# Swapping side chains on a nanobody against an archaeal mercuric transport protein

The target is the mercuric transport protein periplasmic component from Candidatus Heimdallarchaeota archaeon LC_3, possibly one domain of it. The binder is a 122-residue nanobody. Every structure here is modelled, and every verdict on binding is a prediction from a computed interface score, not a measurement.

Target sequence: MLNKKISKFSIFGMNCGNCVRNIRNSLTKIKGIDRVSINFFKKEAEIIFDPKFIQISTITEVINSLGYKGQEIATFELNQ

Starting binder sequence: QVQLQESGGGLVQAGGSLRLSCAASGTTLSTYNIGWYRQAPGKERELVAGIIDGTLTLYADSVKGRFTISRDNAKNTVYLQMNSLKPEDTAVYYCAVTTNRFILSADSMSYWGQGTQVTVSS

The two are predicted to dock like this:
């Protein structure tokens, strides 16, 4: 059974309160994204996703397309 | 008033096994995201294993296949079964819990245990 993953990202350029909502809303629309948690003060996100539908590189591209700089820091497999 | 107490650490030869326990009081563990962290001298605390959203488990690559996290809700206790231990596993092991959805950063943990020393000799 294919397991989901959780990844930690740094997100540079989050300088306003609306940044969190914009990033969260854009990512949660994408097939395979299960949960997006964003810490505005640390400029970090934890994202749970299904690698069958979406890859870390695509998540990064979405963050970057919104005008920020995303970088994956760590990734773990989630097992049932 | 939440308290976490680790136990089960000690000295063991490489290849051996230990089972760490973390008993909770003042709360019900089943409502938390739970992590085992370790800290070797001169290094930062690192996440070793976790239980999130009630049932999902995760493991650091360095311990995958050797360590197993589990929970006994009736005893309000979380365990870390550590098999095939290596000298590199030598560290103080801490359990930590949070209701925060951020579970990959030590800074996001709400309560910490006191730690239990694990020493693996060659």
């Amino acid at each position: 059974m294919l397991n989901k993953k959780i990844s930690k990202f740094s997100i540079f350029g989050m300088n306003c309160g609306n940044c969190v909502r914009n990033i969260r809303n854009s990512l949660t629309k994408i097939k395979g994204i299960d949960r997006v948690s964003i810490n505005f003060f640390k400029k970090e996100a934890e994202i749970i996703f299904d690698p069958k539908f979406i890859q870390i590189s695509t998540i990064t591209e979405v963050i970057n397309s919104l005008g920020y700089k995303g970088q994956e820091i760590a990734t773990f497999e989630l097992n049932q | 008033q939440v308290q976490l107490q680790e136990s089960g650490g000690g000295l063991v030869q490489a290849g051996g096994s230990l089972r760490l326990s973390c008993a909770a009081s003042g709360t019900t563990l089943s409502t938390y995201n739970i992590g085992w962290y370790r800290q070797a001298p001169g290094k930062e605390r690192e996440l070793v294993a976790g239980i999130i959203d009630g049932t999902l488990t995760l493991y650091a690559d360095s311990v995958k296949g050797r360590f197993t996290i589990s929970r006994d809700n009736a005893k309000n206790t979380v365990y870390l079964q550590m098999n095939s231990l290596k000298p590199e596993d030598t560290a103080v092991y801490y359990c930590a819990v949070t209701t925060n959805r951020f579970i990959l950063s030590a800074d996001s943990m709400s309560y910490w245990g006191q730690g239990t020393q694990v020493t693996v000799s060659s």

Residues are numbered straight along each chain, not by an antibody scheme. In the starting model, the binder's CDR3 lies along the target strands holding I6, K8, S37 and E46. F102 covers S37, I38, N39 and E46, while L104 sits against I6, K8, E46 and F76. The backbones of I103 and L104 hydrogen-bond to E46, S105 hydrogen-bonds to K8, and D107 forms a salt bridge with K42. CDR2 covers the target's tail end: I52 and L58 rest on L78, L58 also meets F76, T57 hydrogen-bonds with N79, and D53 pairs with R35. From the framework, K64 pairs with E77.

Each variant below is compared with the parent, meaning the best design so far.

1. Do T55→G and L104→D together hurt the binder's binding? T55, in CDR2, lies lightly near the target's N79 and Q80. L104, in CDR3, sits against I6, K8, E46 and F76, and its backbone hydrogen-bonds to E46.
Prediction: Yes, they hurt binding badly, and the parent stays. The model finds no reliable placement for either new residue. A likely reason is that D104 puts a negative charge where a greasy side chain met I6 and F76, though the pair doesn't separate the two swaps.

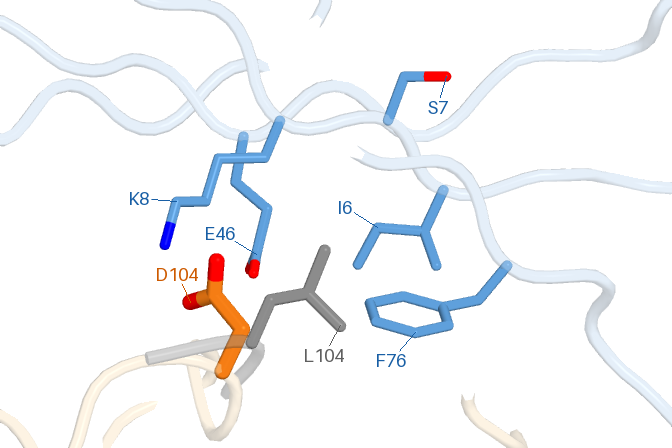
Close-up of L104→D, with the old side chain gray, the new one orange and target residues I6, S7, K8, E46 and F76 blue. In every panel, a dashed line is a polar contact in that particular model; the description keeps to bonds found in a majority of the models.

2. Could you let me know whether T55→M with I103→N is likely to hurt the interaction with the target? T55 has only that light touch on N79 and Q80. I103, in CDR3, rests on the target's I6 and hydrogen-bonds to E46 through its backbone.
Prediction: Yes, it likely hurts it, by a large margin, so the parent is kept. Neither new residue has a dependable modelled position. Polar N103 is probably a poor partner for nonpolar I6, but M55 came along too, so the blame can't be assigned.

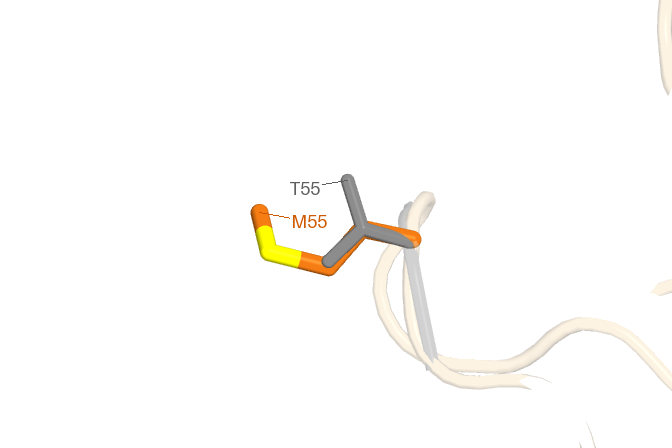
Close-up of T55→M, laid onto the earlier design's pose, with no target residue near enough to be drawn.

3. Does F102→M compromise recognition of the target? F102, in CDR3, covers the target's S37, I38, N39 and E46.
Prediction: No, recognition improves, and M102 is carried forward. The new side chain keeps all four neighbors and adds E44 and A45. Methionine is nonpolar like phenylalanine but flexible and unbranched, which may let it follow this strand surface more closely.

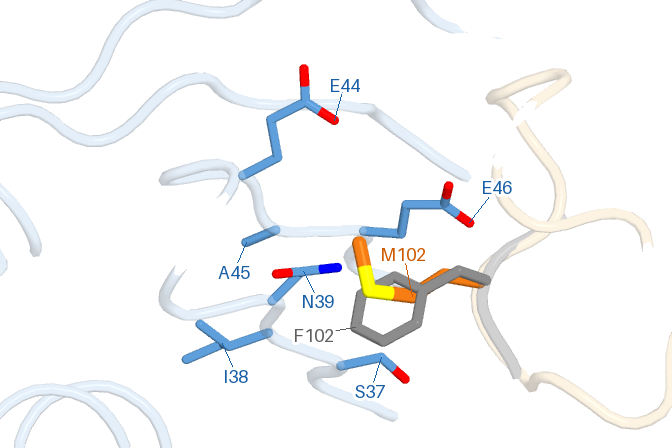
Close-up of F102→M beside target residues S37, I38, N39, E44, A45 and E46.

4. Do I103→R and L104→F leave the binder binding the target better or worse than the parent? Both sit in CDR3. I103 offers a backbone hydrogen bond to E46; L104 makes another and rests on I6, K8, E46 and F76.
Prediction: Worse, by a wide margin, and the parent is unchanged. The model can't place either residue with confidence. R103 brings bulk and positive charge to a spot near I6, a plausible problem, but F104 is also larger than leucine and the two aren't separated.

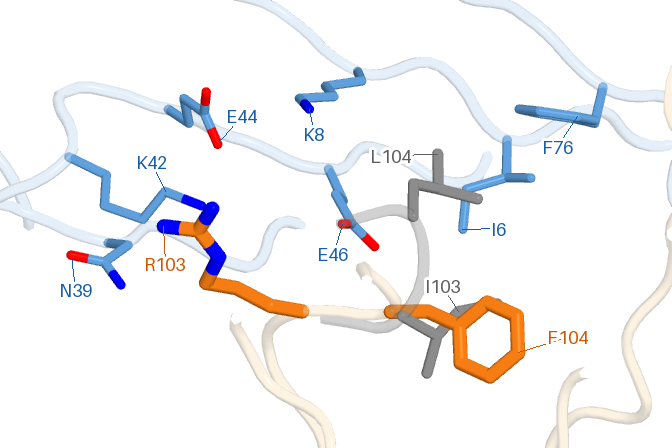
Close-up of I103→R and L104→F, laid onto the earlier design's pose, near target residues I6, K8, N39, K42, E44, E46 and F76.

5. Is S105→P likely to make the binder stickier toward the target? S105, in CDR3, hydrogen-bonds to the target's K8.
Prediction: No, likely much less sticky, so S105 stays. P105 only brushes K8, K42, E44 and E46, and nearby M102 loses its contact with I38. Proline's side chain has no hydroxyl, so it can't replace serine's polar interaction; that loss is the likely reason.

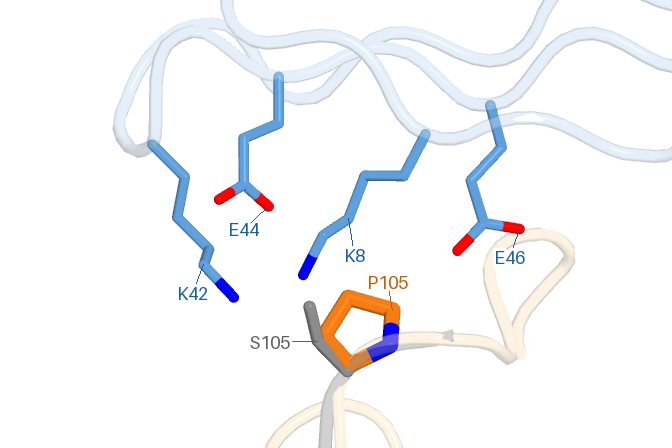
Close-up of S105→P near target residues K8, K42, E44 and E46.

6. Could Y59→R with L104→F boost the binder's hold on the target? Y59, in CDR2, lies loosely near F76, E77 and N79. L104 is the CDR3 leucine resting on I6, K8, E46 and F76.
Prediction: No, it likely reduces binding sharply, and the parent stands. Yet the modelled contacts look mostly intact: R59 keeps its loose neighbors, F104 keeps leucine's and adds A74, and A60 gains F76. The one listed loss is the S105 hydrogen bond to K8. That may contribute, but the contacts don't fully explain so large a drop.

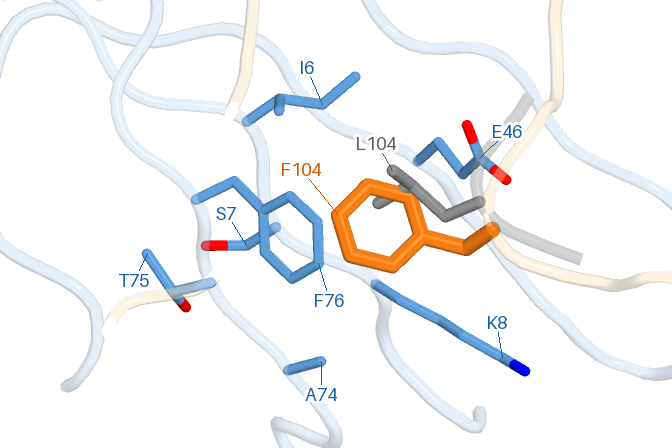
Close-up of L104→F near target residues I6, S7, K8, E46, A74, T75 and F76.

7. Does M102→G hurt the binder's binding? M102, in CDR3, covers the target's S37, I38, N39, E44, A45 and E46.
Prediction: Yes, it hurts binding greatly, so M102 remains. G102 grazes only S37 and E46. Glycine has no side chain beyond a hydrogen, so the broad cover is gone, and with this swap made alone, that loss is the likely cause.

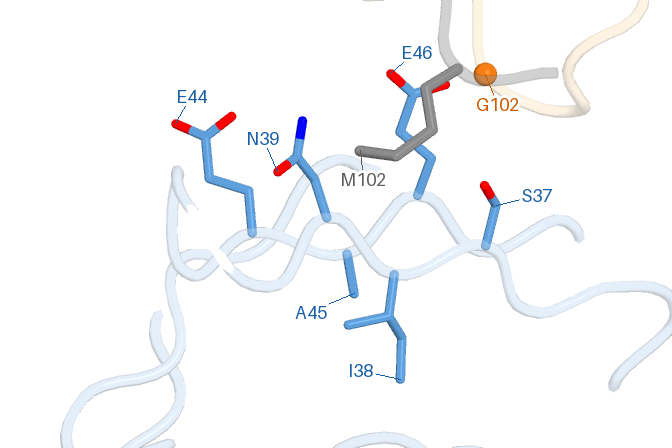
Close-up of M102→G near target residues S37, I38, N39, E44, A45 and E46.

8. Are R101→Y and M102→K together likely to hurt the interaction with the target? R101, in CDR3, lies against the target's R35, placing two positive charges close together. M102 next door covers the stretch from S37 to E46.
Prediction: Yes, they likely hurt it, and severely; the parent holds. Neither new residue is placed reliably. Y101 removes the like-charge pairing, but K102 puts a charge where a nonpolar side chain had been, and that may cost more. The swaps weren't tested apart.

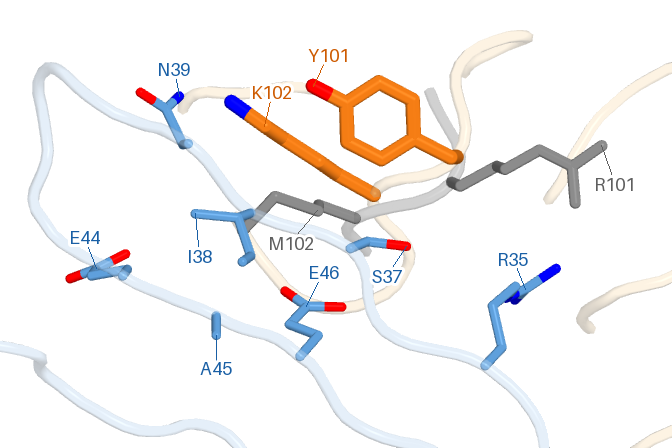
Close-up of R101→Y and M102→K, laid onto the earlier design's pose, near target residues R35, S37, I38, N39, E44, A45 and E46.

9. Do T55→R and M109→Y compromise recognition of the target? T55, in CDR2, sits lightly by N79 and Q80. M109, in CDR3, has no steady contact with the target.
Prediction: No, recognition improves, and both swaps are carried forward. Their own contacts hardly say why: R55 only skims N79, and Y109 still has no steady partner. Elsewhere, T57 gains a backbone hydrogen bond to N79 and L104 reaches S7. The benefit belongs to the pair, with no way to split it.

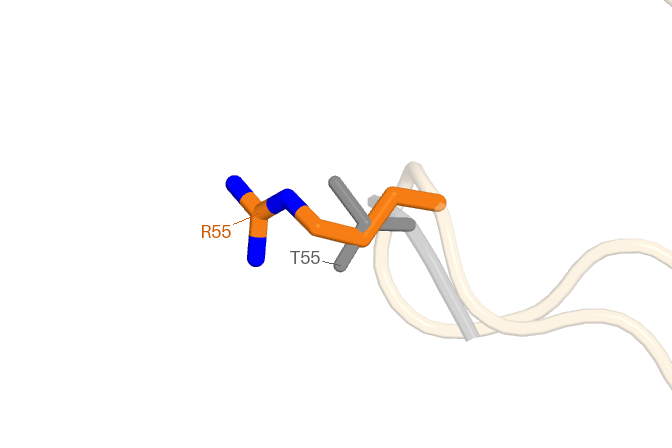
Close-up of T55→R, with no target residue near enough to be drawn.

10. Does L56→V leave the binder binding the target better or worse than the parent? L56, in CDR2, rests on the target's Q80.
Prediction: Neither; binding looks about equal, and the parent is kept. V56 still meets Q80 and adds L78, while I52 gives up its own contact with L78. One nonpolar side chain probably covers for the other.

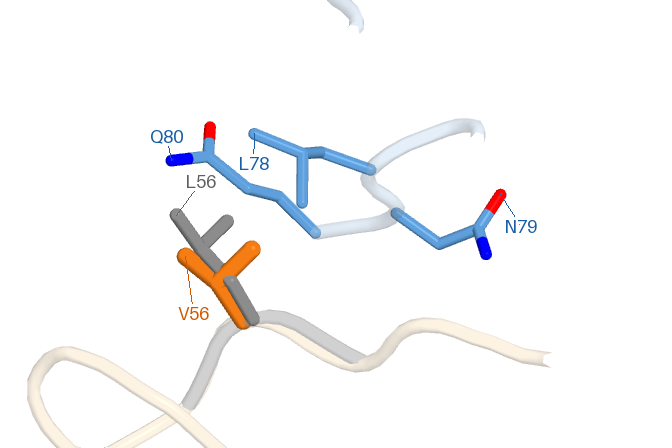
Close-up of L56→V near target residues L78, N79 and Q80.

11. Are I103→H and S105→K likely to make the binder stickier toward the target? In CDR3, I103 rests on I6 with a backbone hydrogen bond to E46, and S105 hydrogen-bonds to K8 and E44.
Prediction: No, likely far less sticky, so neither is kept. The model is unsure where both new residues go. K105 would bring a positive charge toward the target's K8, and H103 is more polar than isoleucine beside I6; either could be at fault.

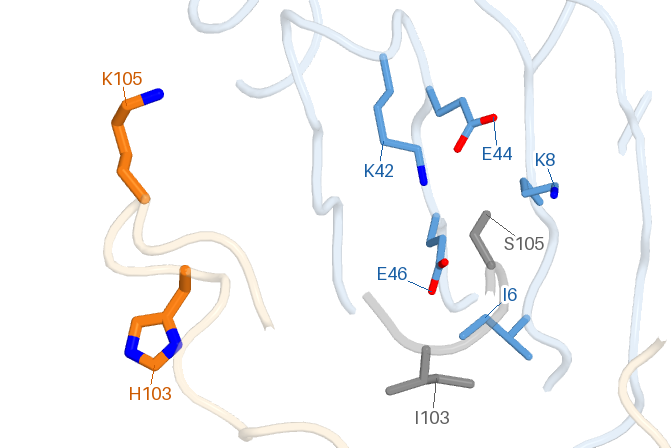
Close-up of I103→H and S105→K, laid onto the earlier design's pose, near target residues I6, K8, K42, E44 and E46.

12. Could L104→R boost binding to the target? L104, in CDR3, now rests on I6, S7, K8, E46 and F76, with its backbone hydrogen bond to E46.
Prediction: No, it likely reduces binding heavily, and L104 stays. R104 has no trustworthy modelled position. As the only swap here, it shows that this position tolerates arginine poorly, probably because a long charged chain suits neither the nonpolar I6 and F76 nor the positive K8.

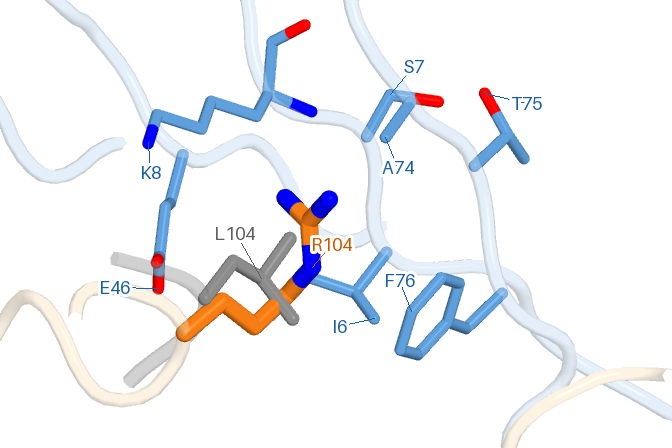
Close-up of L104→R near target residues I6, S7, K8, E46, A74, T75 and F76.

13. Do I52→T and S108→T hurt the binder's binding? I52, in CDR2, rests on the target's L78. S108, in CDR3, has no steady target contact.
Prediction: No, binding is essentially unchanged, and the parent remains. T52 is smaller and more polar, and keeps only a faint touch on L78; T108 still meets nothing steadily. Other nonpolar neighbors, such as L58, may keep L78 covered.

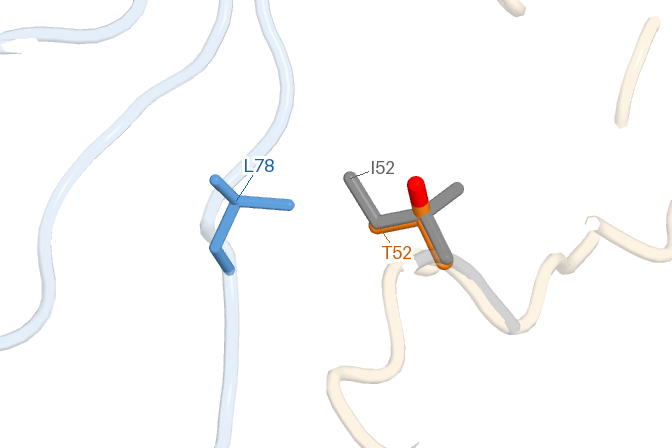
Close-up of I52→T near target residue L78.

14. Is S108→E likely to hurt the interaction with the target? S108, in CDR3, has no steady partner there.
Prediction: No, the interaction probably stays the same, and the parent isn't replaced. E108 does form a salt bridge with the target's K42, but L104 loses S7 and S105 loses its hydrogen bond to E44. D107 already pairs with K42, so a second acid may add little.

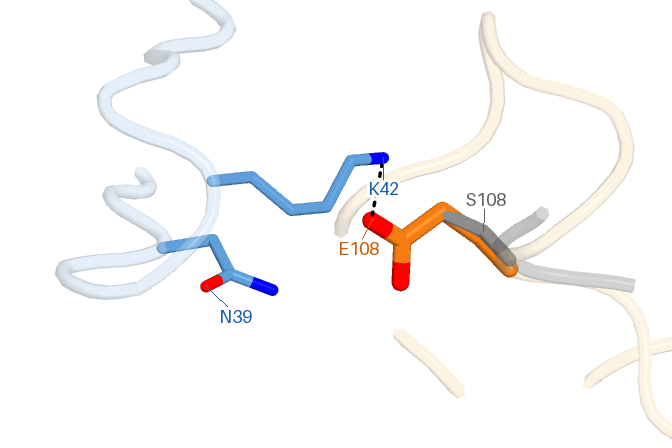
Close-up of S108→E near target residues N39 and K42.

15. Do M102→L and L104→K compromise recognition of the target? Both are in CDR3: M102 covers S37 through E46, and L104 rests on I6, S7, K8, E46 and F76.
Prediction: Yes, recognition is strongly compromised, and the parent stays. Neither residue can be placed with confidence. K104 sets a positive charge near the target's K8 and among nonpolar neighbors, a likely burden. L102 is nonpolar, but this pair can't show how it would do alone.

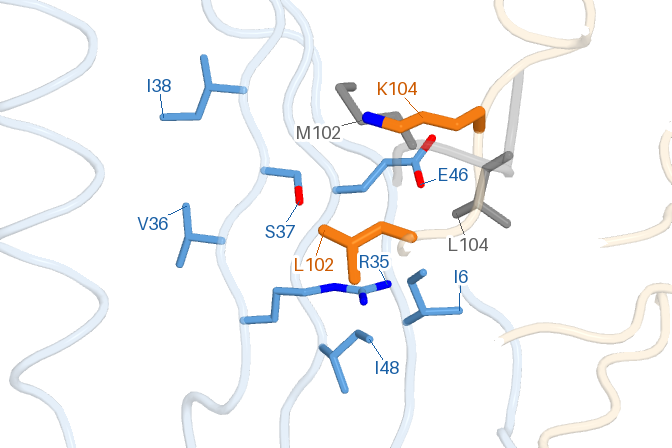
Close-up of M102→L and L104→K, laid onto the earlier design's pose, near target residues I6, R35, V36, S37, I38, E46 and I48.

16. Do L58→Y and S105→F leave the binder binding the target better or worse than the parent? L58, in CDR2, rests on F76 and L78. S105, in CDR3, hydrogen-bonds to K8 and E44.
Prediction: Worse, so both are dropped. Y58 keeps F76 and L78, though I52 loses L78. F105 lies against K8, E44 and E46 but can't hydrogen-bond to them through its side chain. Trading a polar group for a greasy one among charges is the likelier cost, though the swaps came together.

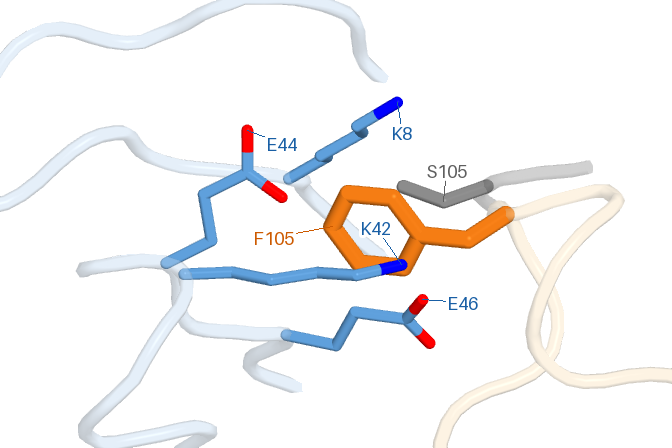
Close-up of S105→F near target residues K8, K42, E44 and E46.

17. Are L58→N and S108→D likely to make the binder stickier toward the target? L58 rests on F76 and L78 from CDR2; S108, in CDR3, has no steady target contact.
Prediction: No, likely much less sticky, and the parent is retained. D108 pairs with K42 but also sits near the like-charged E46. N58 keeps L78 and loses F76, as does L47 in the framework; T57's backbone hydrogen bond to N79 and L104's contact with S7 go too. Less nonpolar cover on F76 is a plausible reason, but the pair leaves it unproven.

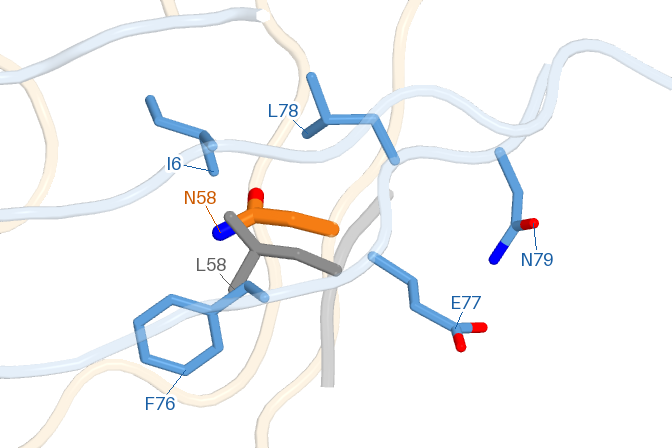
Close-up of L58→N near target residues I6, F76, E77, L78 and N79.

18. Could L104→I boost binding to the target? L104 holds its CDR3 place against I6, S7, K8, E46 and F76, with a backbone hydrogen bond to E46.
Prediction: No, binding likely stays level, and leucine is kept. I104 retains every one of those contacts. S105 gains hydrogen bonds to E46, while T57 loses its backbone one to N79. Isoleucine matches leucine in size and greasiness, which probably explains the tie.

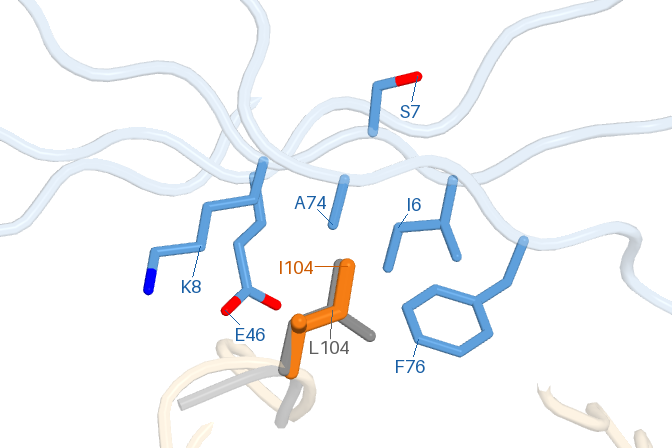
Close-up of L104→I near target residues I6, S7, K8, E46, A74 and F76.

19. Do D53→Q and R101→S hurt the binder's binding? D53, in CDR2, forms a salt bridge with the target's R35. R101, in CDR3, lightly touches R35, S37 and E46.
Prediction: No, binding is essentially unchanged, and the parent stays. Q53 is uncharged and only skims R35 and I48, while S101 gains a hydrogen bond to S37. Losing the salt bridge may be offset by removing a positive charge near R35, but the pair can't confirm it.

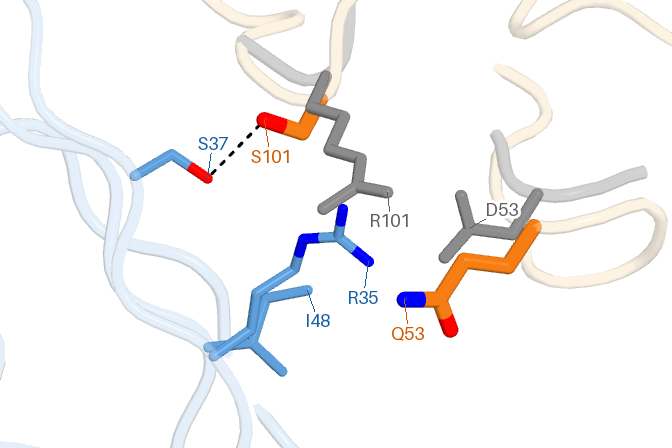
Close-up of D53→Q and R101→S near target residues R35, S37 and I48.

The overall best is therefore the parent that emerged from the ninth variant: the starting design plus F102→M, T55→R and M109→Y. It is predicted to bind far better than the start.

Final binder sequence: QVQLQESGGGLVQAGGSLRLSCAASGTTLSTYNIGWYRQAPGKERELVAGIIDGRLTLYADSVKGRFTISRDNAKNTVYLQMNSLKPEDTAVYYCAVTTNRMILSADSYSYWGQGTQVTVSS

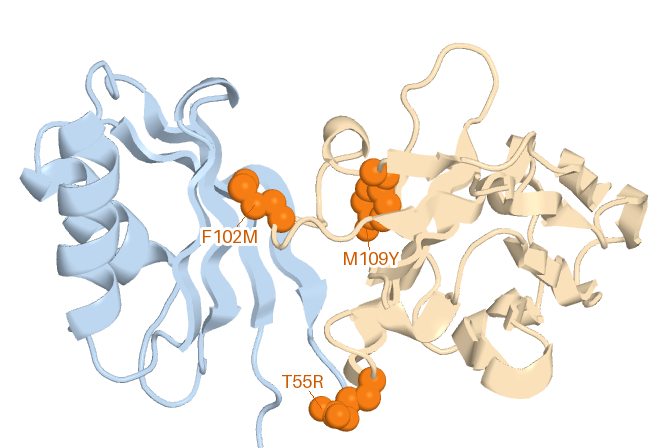
The whole final complex, target pale blue and binder pale orange, with the side chains that differ from the start as orange spheres.

What does this target want from a binder? The predictions favor a CDR3 that lays nonpolar side chains along its strands. Position 104 carries much of the interface, against I6 and F76: leucine and isoleucine do equally well, and arginine alone fails badly. Aspartate, lysine and phenylalanine also appear only in losing variants, but always with a partner swap. Position 102 needs a side chain with reach across S37 to E46. Methionine is favored over phenylalanine, glycine is a poor choice, and lysine and leucine remain unresolved because each came with another swap.

At 103, keeping isoleucine beside I6 is the safer choice; asparagine, arginine and histidine all fell in company. At 105, a small polar serine suits K8 and E44. Proline alone costs a lot, and the variants with lysine or phenylalanine there also lose.

CDR2 should keep F76 and L78 covered. Leucine at 58 is the cautious choice, since asparagine and tyrosine were tried only in losing pairs. Positions 52 and 56 look more forgiving. Around the edges, extra charge isn't automatically useful: a glutamate at 108 reaches K42 without a predicted gain, and the D53 salt bridge to R35 can go when R101 changes too. Arginine at 55 with tyrosine at 109 is favored as a pair, for reasons the contacts leave open.